Swapping side chains on a minibinder against a Brevibacillus BC1872 family protein

A valine on a short loop between two helices is the landmark of this site on the target, a BC1872 family protein from Brevibacillus. Around it lies a mostly hydrophobic surface with a few charged residues. The binder is a 64-residue minibinder that meets this surface with two helices. All structures and outcomes here are computed predictions, and none has been checked at the bench.

Target sequence: MTEQQIIKTLATKVMGWRIDTPYWSKKTVWVKSSTQYDWIENWNPLENIADAWMIVEKFKNGDPILRAKFAVFLPVLIYEIEPKAICEAAMKVVEM

Starting binder sequence: SEEEMRRPRARTIRMVERTLAGLVRLANRIVAAAGPGNKRVIRPVKRPAKGVQDTLLRILDALP

Here is the predicted structure of the unmutated complex.
Amino acid sequence: MTEQQIIKTLATKVMGWRIDTPYWSKKTVWVKSSTQYDWIENWNPLENIADAWMIVEKFKNGDPILRAKFAVFLPVLIYEIEPKAICEAAMKVVEM
Amino acid sequence: SEEEMRRPRARTIRMVERTLAGLVRLANRIVAAAGPGNKRVIRPVKRPAKGVQDTLLRILDALP
Repeated sequence: MTEQQIIKTLATKVMGWRIDTPYWSKKTVWVKSSTQYDWIENWNPLENIADAWMIVEKFKNGDPILRAKFAVFLPVLIYEIEPKAICEAAMKVVEM
Repeated sequence: SEEEMRRPRARTIRMVERTLAGLVRLANRIVAAAGPGNKRVIRPVKRPAKGVQDTLLRILDALP
């Protein structure tokens, strides 16, 4: 998978966001809620720890079985919990 | 009853999470003893062993 496809999968499958290209905008956005939109380039959990941590929080506050599965795939050493490791763990849960 | 099934399910999930926490503590002790530059020791303990991962996932998959 390309990095763009990974980001799209995590945004839609983990965060529950929808992709759209509104008529008034020629750019693609994440539809986060009925009132929240963001340019697709403004969220990159592969490179940005704050963006990756949104994935962590989603699992933490979500289904306990999925939370536990996510934890199984994370590194056990805290210094190895980097943006890409978070995304990899999340992708492994999504692909199950 | 659903509550009776919910209690063993929650207990099992907590057991999996406590197992992972124990692995975190063990890995940290191993790294502290070996030093952070000793990649021969550190690399195998970065993640749970595949057999451990597979066992924990099977336990979670068996839950209702």

At the start, the binder's first helix runs from target Pro64 and Ile65, past Ala71 and Val72, to the loop valine, Val76, and its neighbor Leu77. The second helix comes back along the same stretch. Each candidate makes one swap in the template, meaning the best design so far, and is compared with it.

The first candidate is E17K, in the first helix, where binder Glu17 forms a salt bridge with target Arg67. It ranks far worse. The binder can no longer be placed on the target with any confidence, so there are no new contacts to interpret. The likely cause is the charge reversal, which removes an attraction and sets two positive side chains against each other. The starting design remains the template.

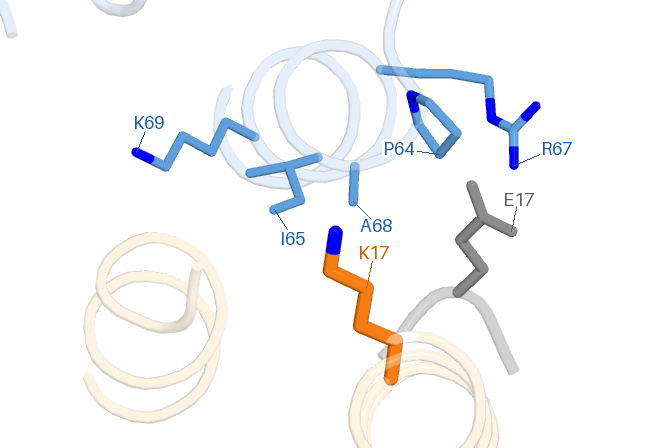
E17K is laid onto the earlier design's pose near target Ile65, Arg67 and Ala68, with the old side chain in gray, the new one in orange and target residues in blue. Each close-up shows one of several predicted models, with close polar atoms joined by dashes; the discussion ignores those that don't recur across predictions.

Q53K is in the second helix, where binder Gln53 rests against target Val72 and hydrogen bonds to its backbone. Predicted binding is far stronger, and this candidate becomes the template. Lys53 keeps both contacts and adds a hydrogen bond to the backbone of target Leu74. Carbonyls near the end of a helix often lack partners, and a lysine's ammonium group can serve more than one, which may explain the gain.

The interface also shifts elsewhere. Binder Asn28 now hydrogen bonds to the backbone of target Val76 and Ile78 and touches Leu77. Meanwhile binder Arg9 loses its salt bridge to target Asp63, Ala27 eases off target Leu77, and Lys46 loses a backbone hydrogen bond to target Val76. Some of the benefit may come from this rearrangement.

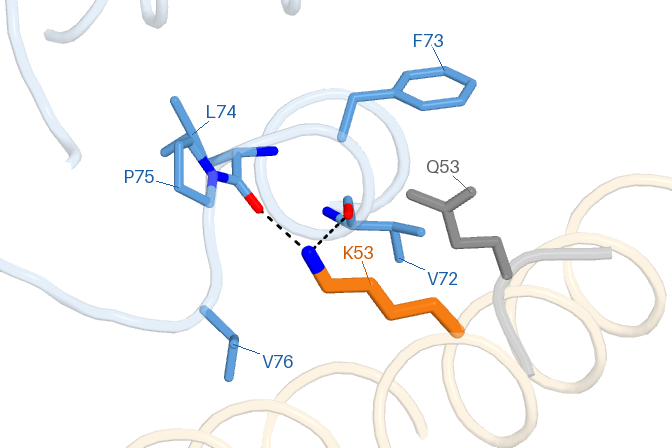
Q53K is shown with the target stretch from Val72 to Val76.

R9F changes binder Arg9, early in the first helix, which in the template lies against target Ile65. The candidate ranks about the same and is not kept. Phe9 finds no lasting contact, while binder Arg6 picks up a salt bridge with target Asp63 and binder Pro36 meets target Tyr79. Either Arg9 contributes little, or these contacts make up for its loss.

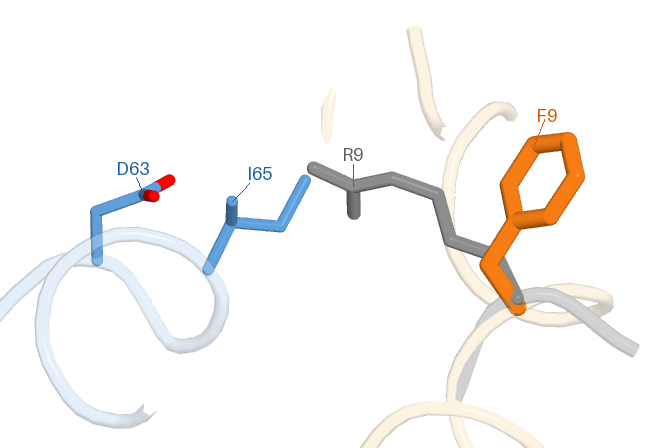
R9F is shown beside target Asp63 and Ile65.

K53E puts an acid in place of binder Lys53, which bonds to the backbone of target Val72 and Leu74. It is predicted to bind far worse. Glu53 still touches Val72, but both hydrogen bonds are gone, and binder Asn28 loses its backbone bonds and its contact with target Leu77. A carboxylate has no hydrogen to donate and probably repels the carbonyl oxygens there.

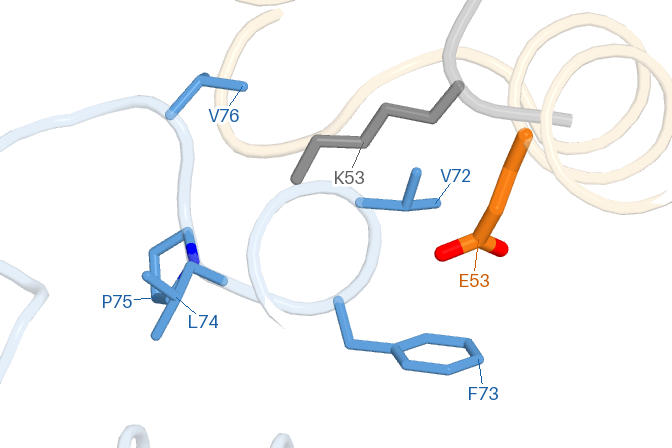
K53E is shown with target Val72, Phe73, Leu74, Pro75 and Val76.

K53R keeps the positive charge of that same lysine but changes the group facing the backbone of target Val72 and Leu74. This one ranks worse. Arg53 bonds only to Val72 and lies against Val72 and Val76, and binder Pro36 gains contact with target Tyr79. Charge alone seems insufficient, perhaps because the broad, flat guanidinium cannot reach both acceptors as the compact tip of lysine does.

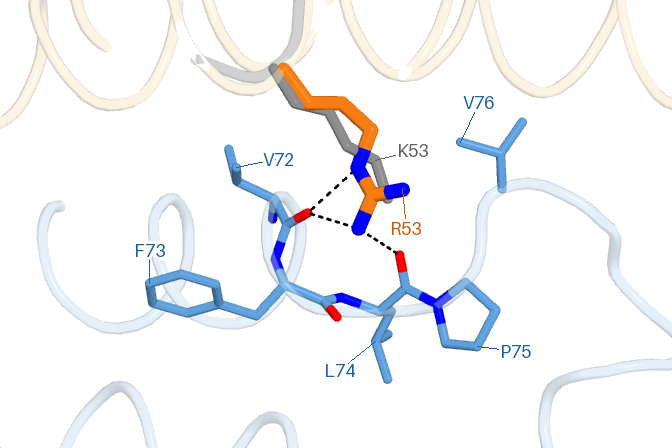
K53R is shown near target Val72, Leu74 and Val76.

A27Y enlarges binder Ala27, a first-helix residue that only grazes target Val76 and Leu77. Predicted binding is weaker. Tyr27 sits against Val76, and binder Lys53 now touches that valine too. Contacts are gained and none is lost, so they do not explain the drop.

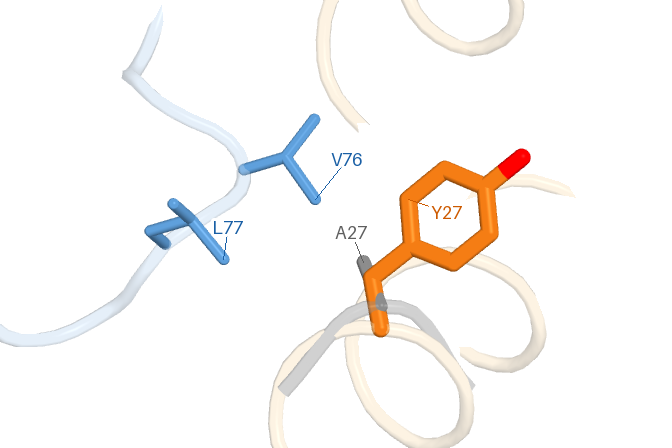
A27Y is shown next to target Val76 and Leu77.

A27K replaces the same alanine, at the fringe of target Val76 and Leu77, with a flexible, charged chain. The candidate ranks worse than the template. Lys27 also reaches Val76. Since two such different residues both lose ground, a reasonable inference is that this spot beside the target loop prefers a small side chain.

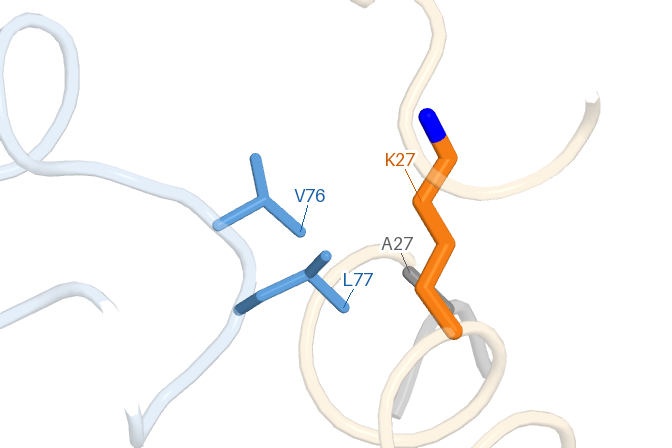
A27K is shown next to target Val76 and Leu77.

K53I trades binder Lys53, with its hydrogen bonds to target Val72 and Leu74, for a branched hydrocarbon. It is predicted to bind worse. Ile53 keeps the hydrophobic contact with Val72, but its side chain cannot hydrogen bond. Of the five residues seen here, only lysine bonds to the backbone of both Val72 and Leu74, which is the simplest explanation for its lead.

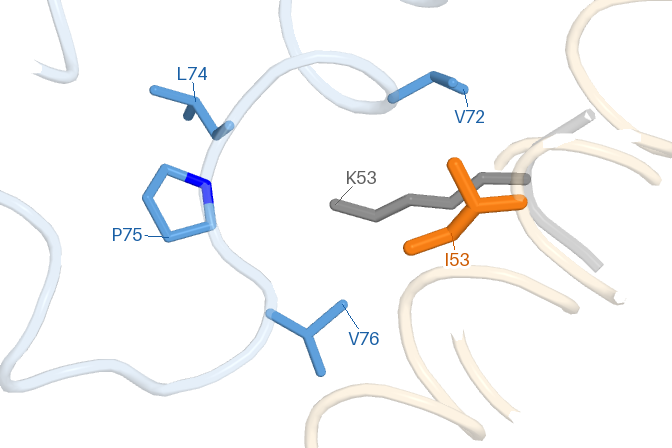
K53I is shown with target Val72, Leu74, Pro75 and Val76.

L20F sits midway along the first helix, where binder Leu20 lies on target Ala71 and Val72. The swap ranks worse. Phe20 keeps both contacts and extends to Val76, and binder Pro36 meets target Tyr79. The contacts offer no clear cause, though a rigid ring may be awkward to fit so close to the target helix.

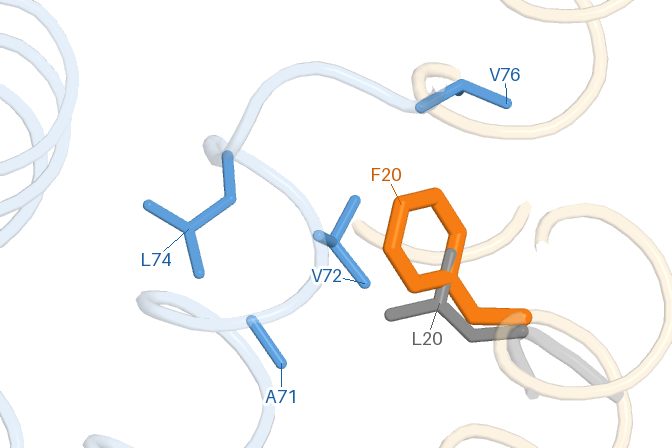
L20F is shown among target Ala71, Val72, Leu74 and Val76.

N28W changes binder Asn28 in the first helix, which hydrogen bonds to the backbone of target Val76 and Ile78 and touches Leu77 and Ile78. Predicted binding is far weaker. Trp28 lies against Ile78 and Tyr79 and makes neither hydrogen bond. Binder Val31 also leaves target Leu77, although binder Arg9 regains its salt bridge with target Asp63. The small amide apparently matches the exposed backbone in a way that a large aromatic surface cannot replace.

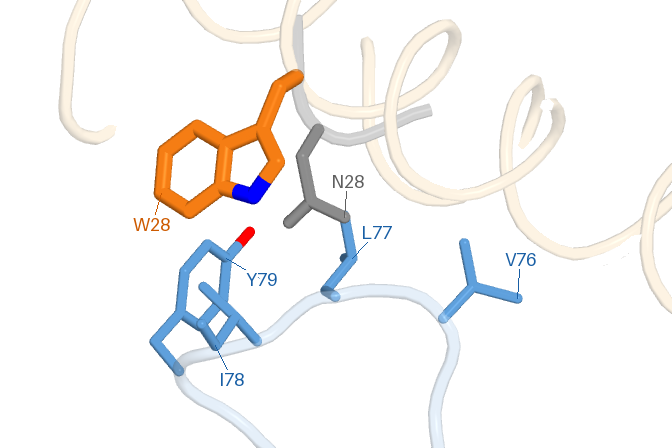
N28W is shown with target Val76, Leu77, Ile78 and Tyr79.

V31L lengthens binder Val31, which touches target Leu77 from late in the first helix. The result ranks worse. Leu31 contacts Tyr79 instead, and binder Asn28 loses its own contact with Leu77. Even this conservative swap seems to disturb the fit around Leu77, and reaching the tyrosine does not compensate.

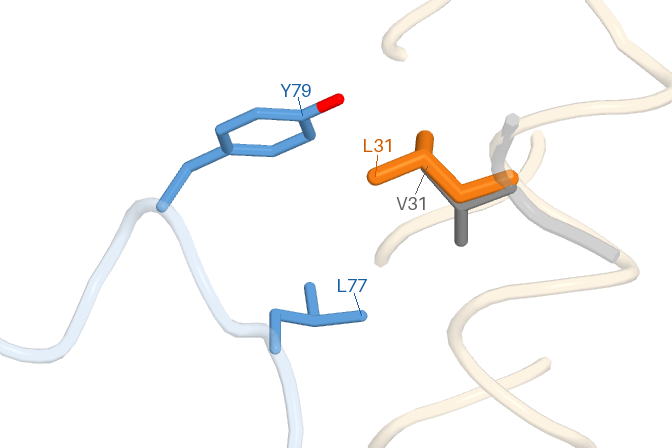
V31L is shown with target Leu77 and Tyr79.

P64A alters the binder's own Pro64, its C-terminal residue, which only brushes target Ile65. Predicted binding is essentially unchanged, and the template keeps its proline. Ala64 is just as peripheral, and binder Leu63 loses contact with Ile65 at no evident cost, suggesting that the tail carries little of the interface.

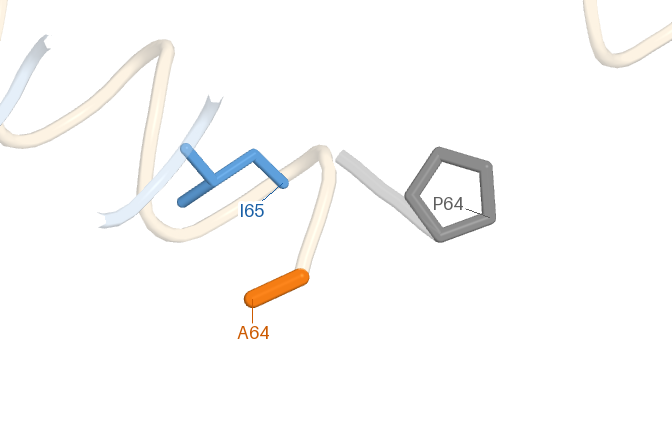
P64A is shown near target Ile65, with the old binder laid onto the new pose.

L20N puts a polar amide in place of binder Leu20, on target Ala71 and Val72. This candidate is predicted to bind better and becomes the template, now carrying both Q53K and L20N. Asn20 still touches Val72 and makes a hydrogen bond to the backbone of Ala71. Binder Ala27 and Lys53 both settle against target Val76. The likely lesson is that a patch with hydrophobic side chains can still offer a backbone carbonyl, and a short donor can use it.

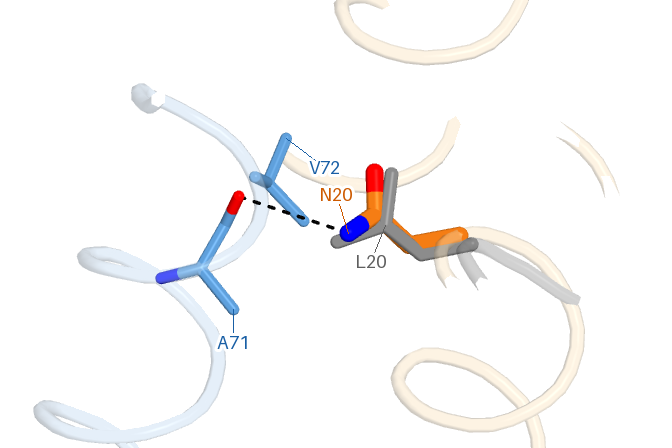
L20N is shown beside target Ala71 and Val72.

V52I adds a carbon to binder Val52, a second-helix residue with no consistent target contact. It ranks level with the template and is not carried forward. Ile52 does not engage the target either, as one might expect of a mild change away from the interface.

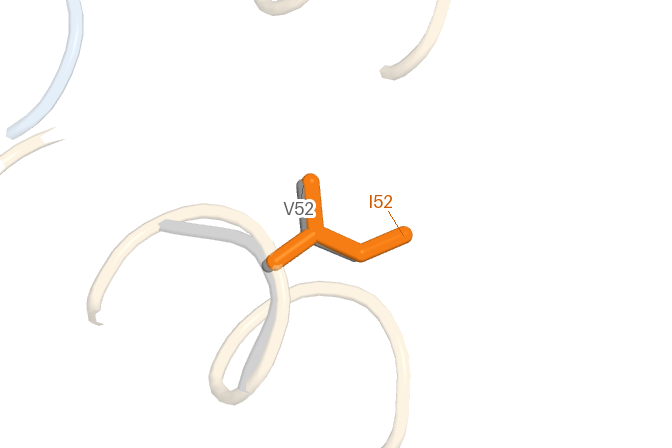
V52I is shown with no target residue close enough to be drawn.

N20I replaces binder Asn20, which bonds to the backbone of target Ala71 and touches Val72. Predicted binding weakens. Ile20 contacts both residues without the hydrogen bond, while binder Ala27 loses target Val76 and binder Leu57 loses target Lys69. Leucine, phenylalanine and isoleucine all trail asparagine here, which supports the idea that the backbone bond matters more than hydrophobic coverage.

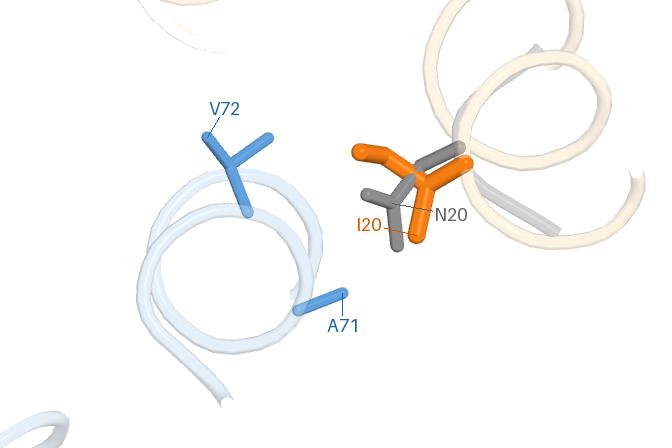
N20I is shown beside target Ala71 and Val72.

L60I moves the branch point of binder Leu60, which rests on target Ala68 and Lys69 near the end of the second helix. The ranking is about the same, so leucine stays. Ile60 touches the same two residues, and this patch appears to accept either shape.

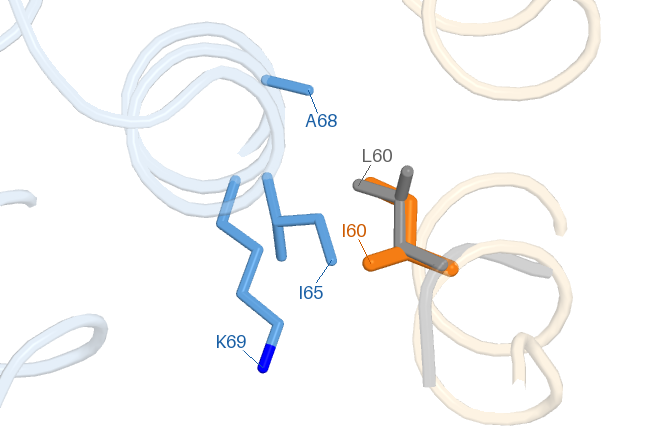
L60I is shown with target Ile65, Ala68 and Lys69.

The best design overall is the starting binder with Q53K and L20N. It ranks far better than the start, and its interface is predicted with confidence.

Final binder sequence: SEEEMRRPRARTIRMVERTNAGLVRLANRIVAAAGPGNKRVIRPVKRPAKGVKDTLLRILDALP

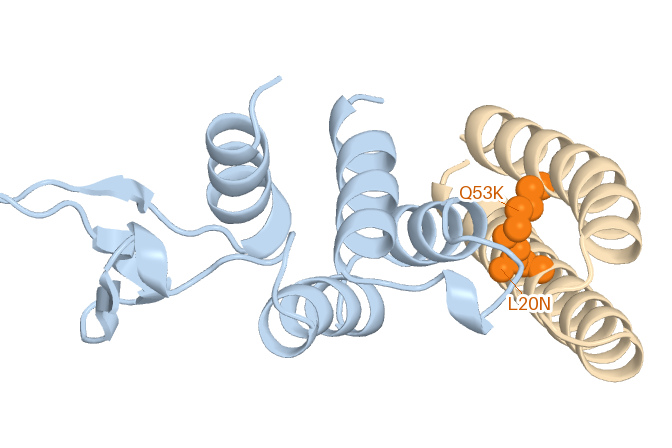
The whole final complex is shown with the target in pale blue, the binder in pale orange and the changed side chains, Asn20 and Lys53, as orange spheres.

What the predictions favor against this target is a set of well-placed hydrogen bonds to its backbone from Ala71 to Ile78. Three binder positions supply them: a short amide at 20 for target Ala71, another at 28 for target Val76 and Ile78, and a lysine at 53 for target Val72 and Leu74. The predictions also favor keeping the acid at binder position 17, opposite target Arg67, along with a small residue at 27 and valine at 31 beside the target loop. Binder Ile13, Val24, Leu56 and Leu57 provide hydrophobic contact around these, though they were never varied. Binder positions 9, 52, 60 and 64 each tolerate the one swap tried.

The changes to avoid, on these predictions, are charge reversals at binder positions 17 and 53, hydrophobic replacements for the side chains that bond to the target backbone, and extra bulk at 27, 28 or 31. Even arginine falls short of lysine at 53. Touching more of target Val76 or Tyr79 does not by itself strengthen predicted binding, so the better guide here is whether a side chain has the length and the donor group to meet the exposed backbone.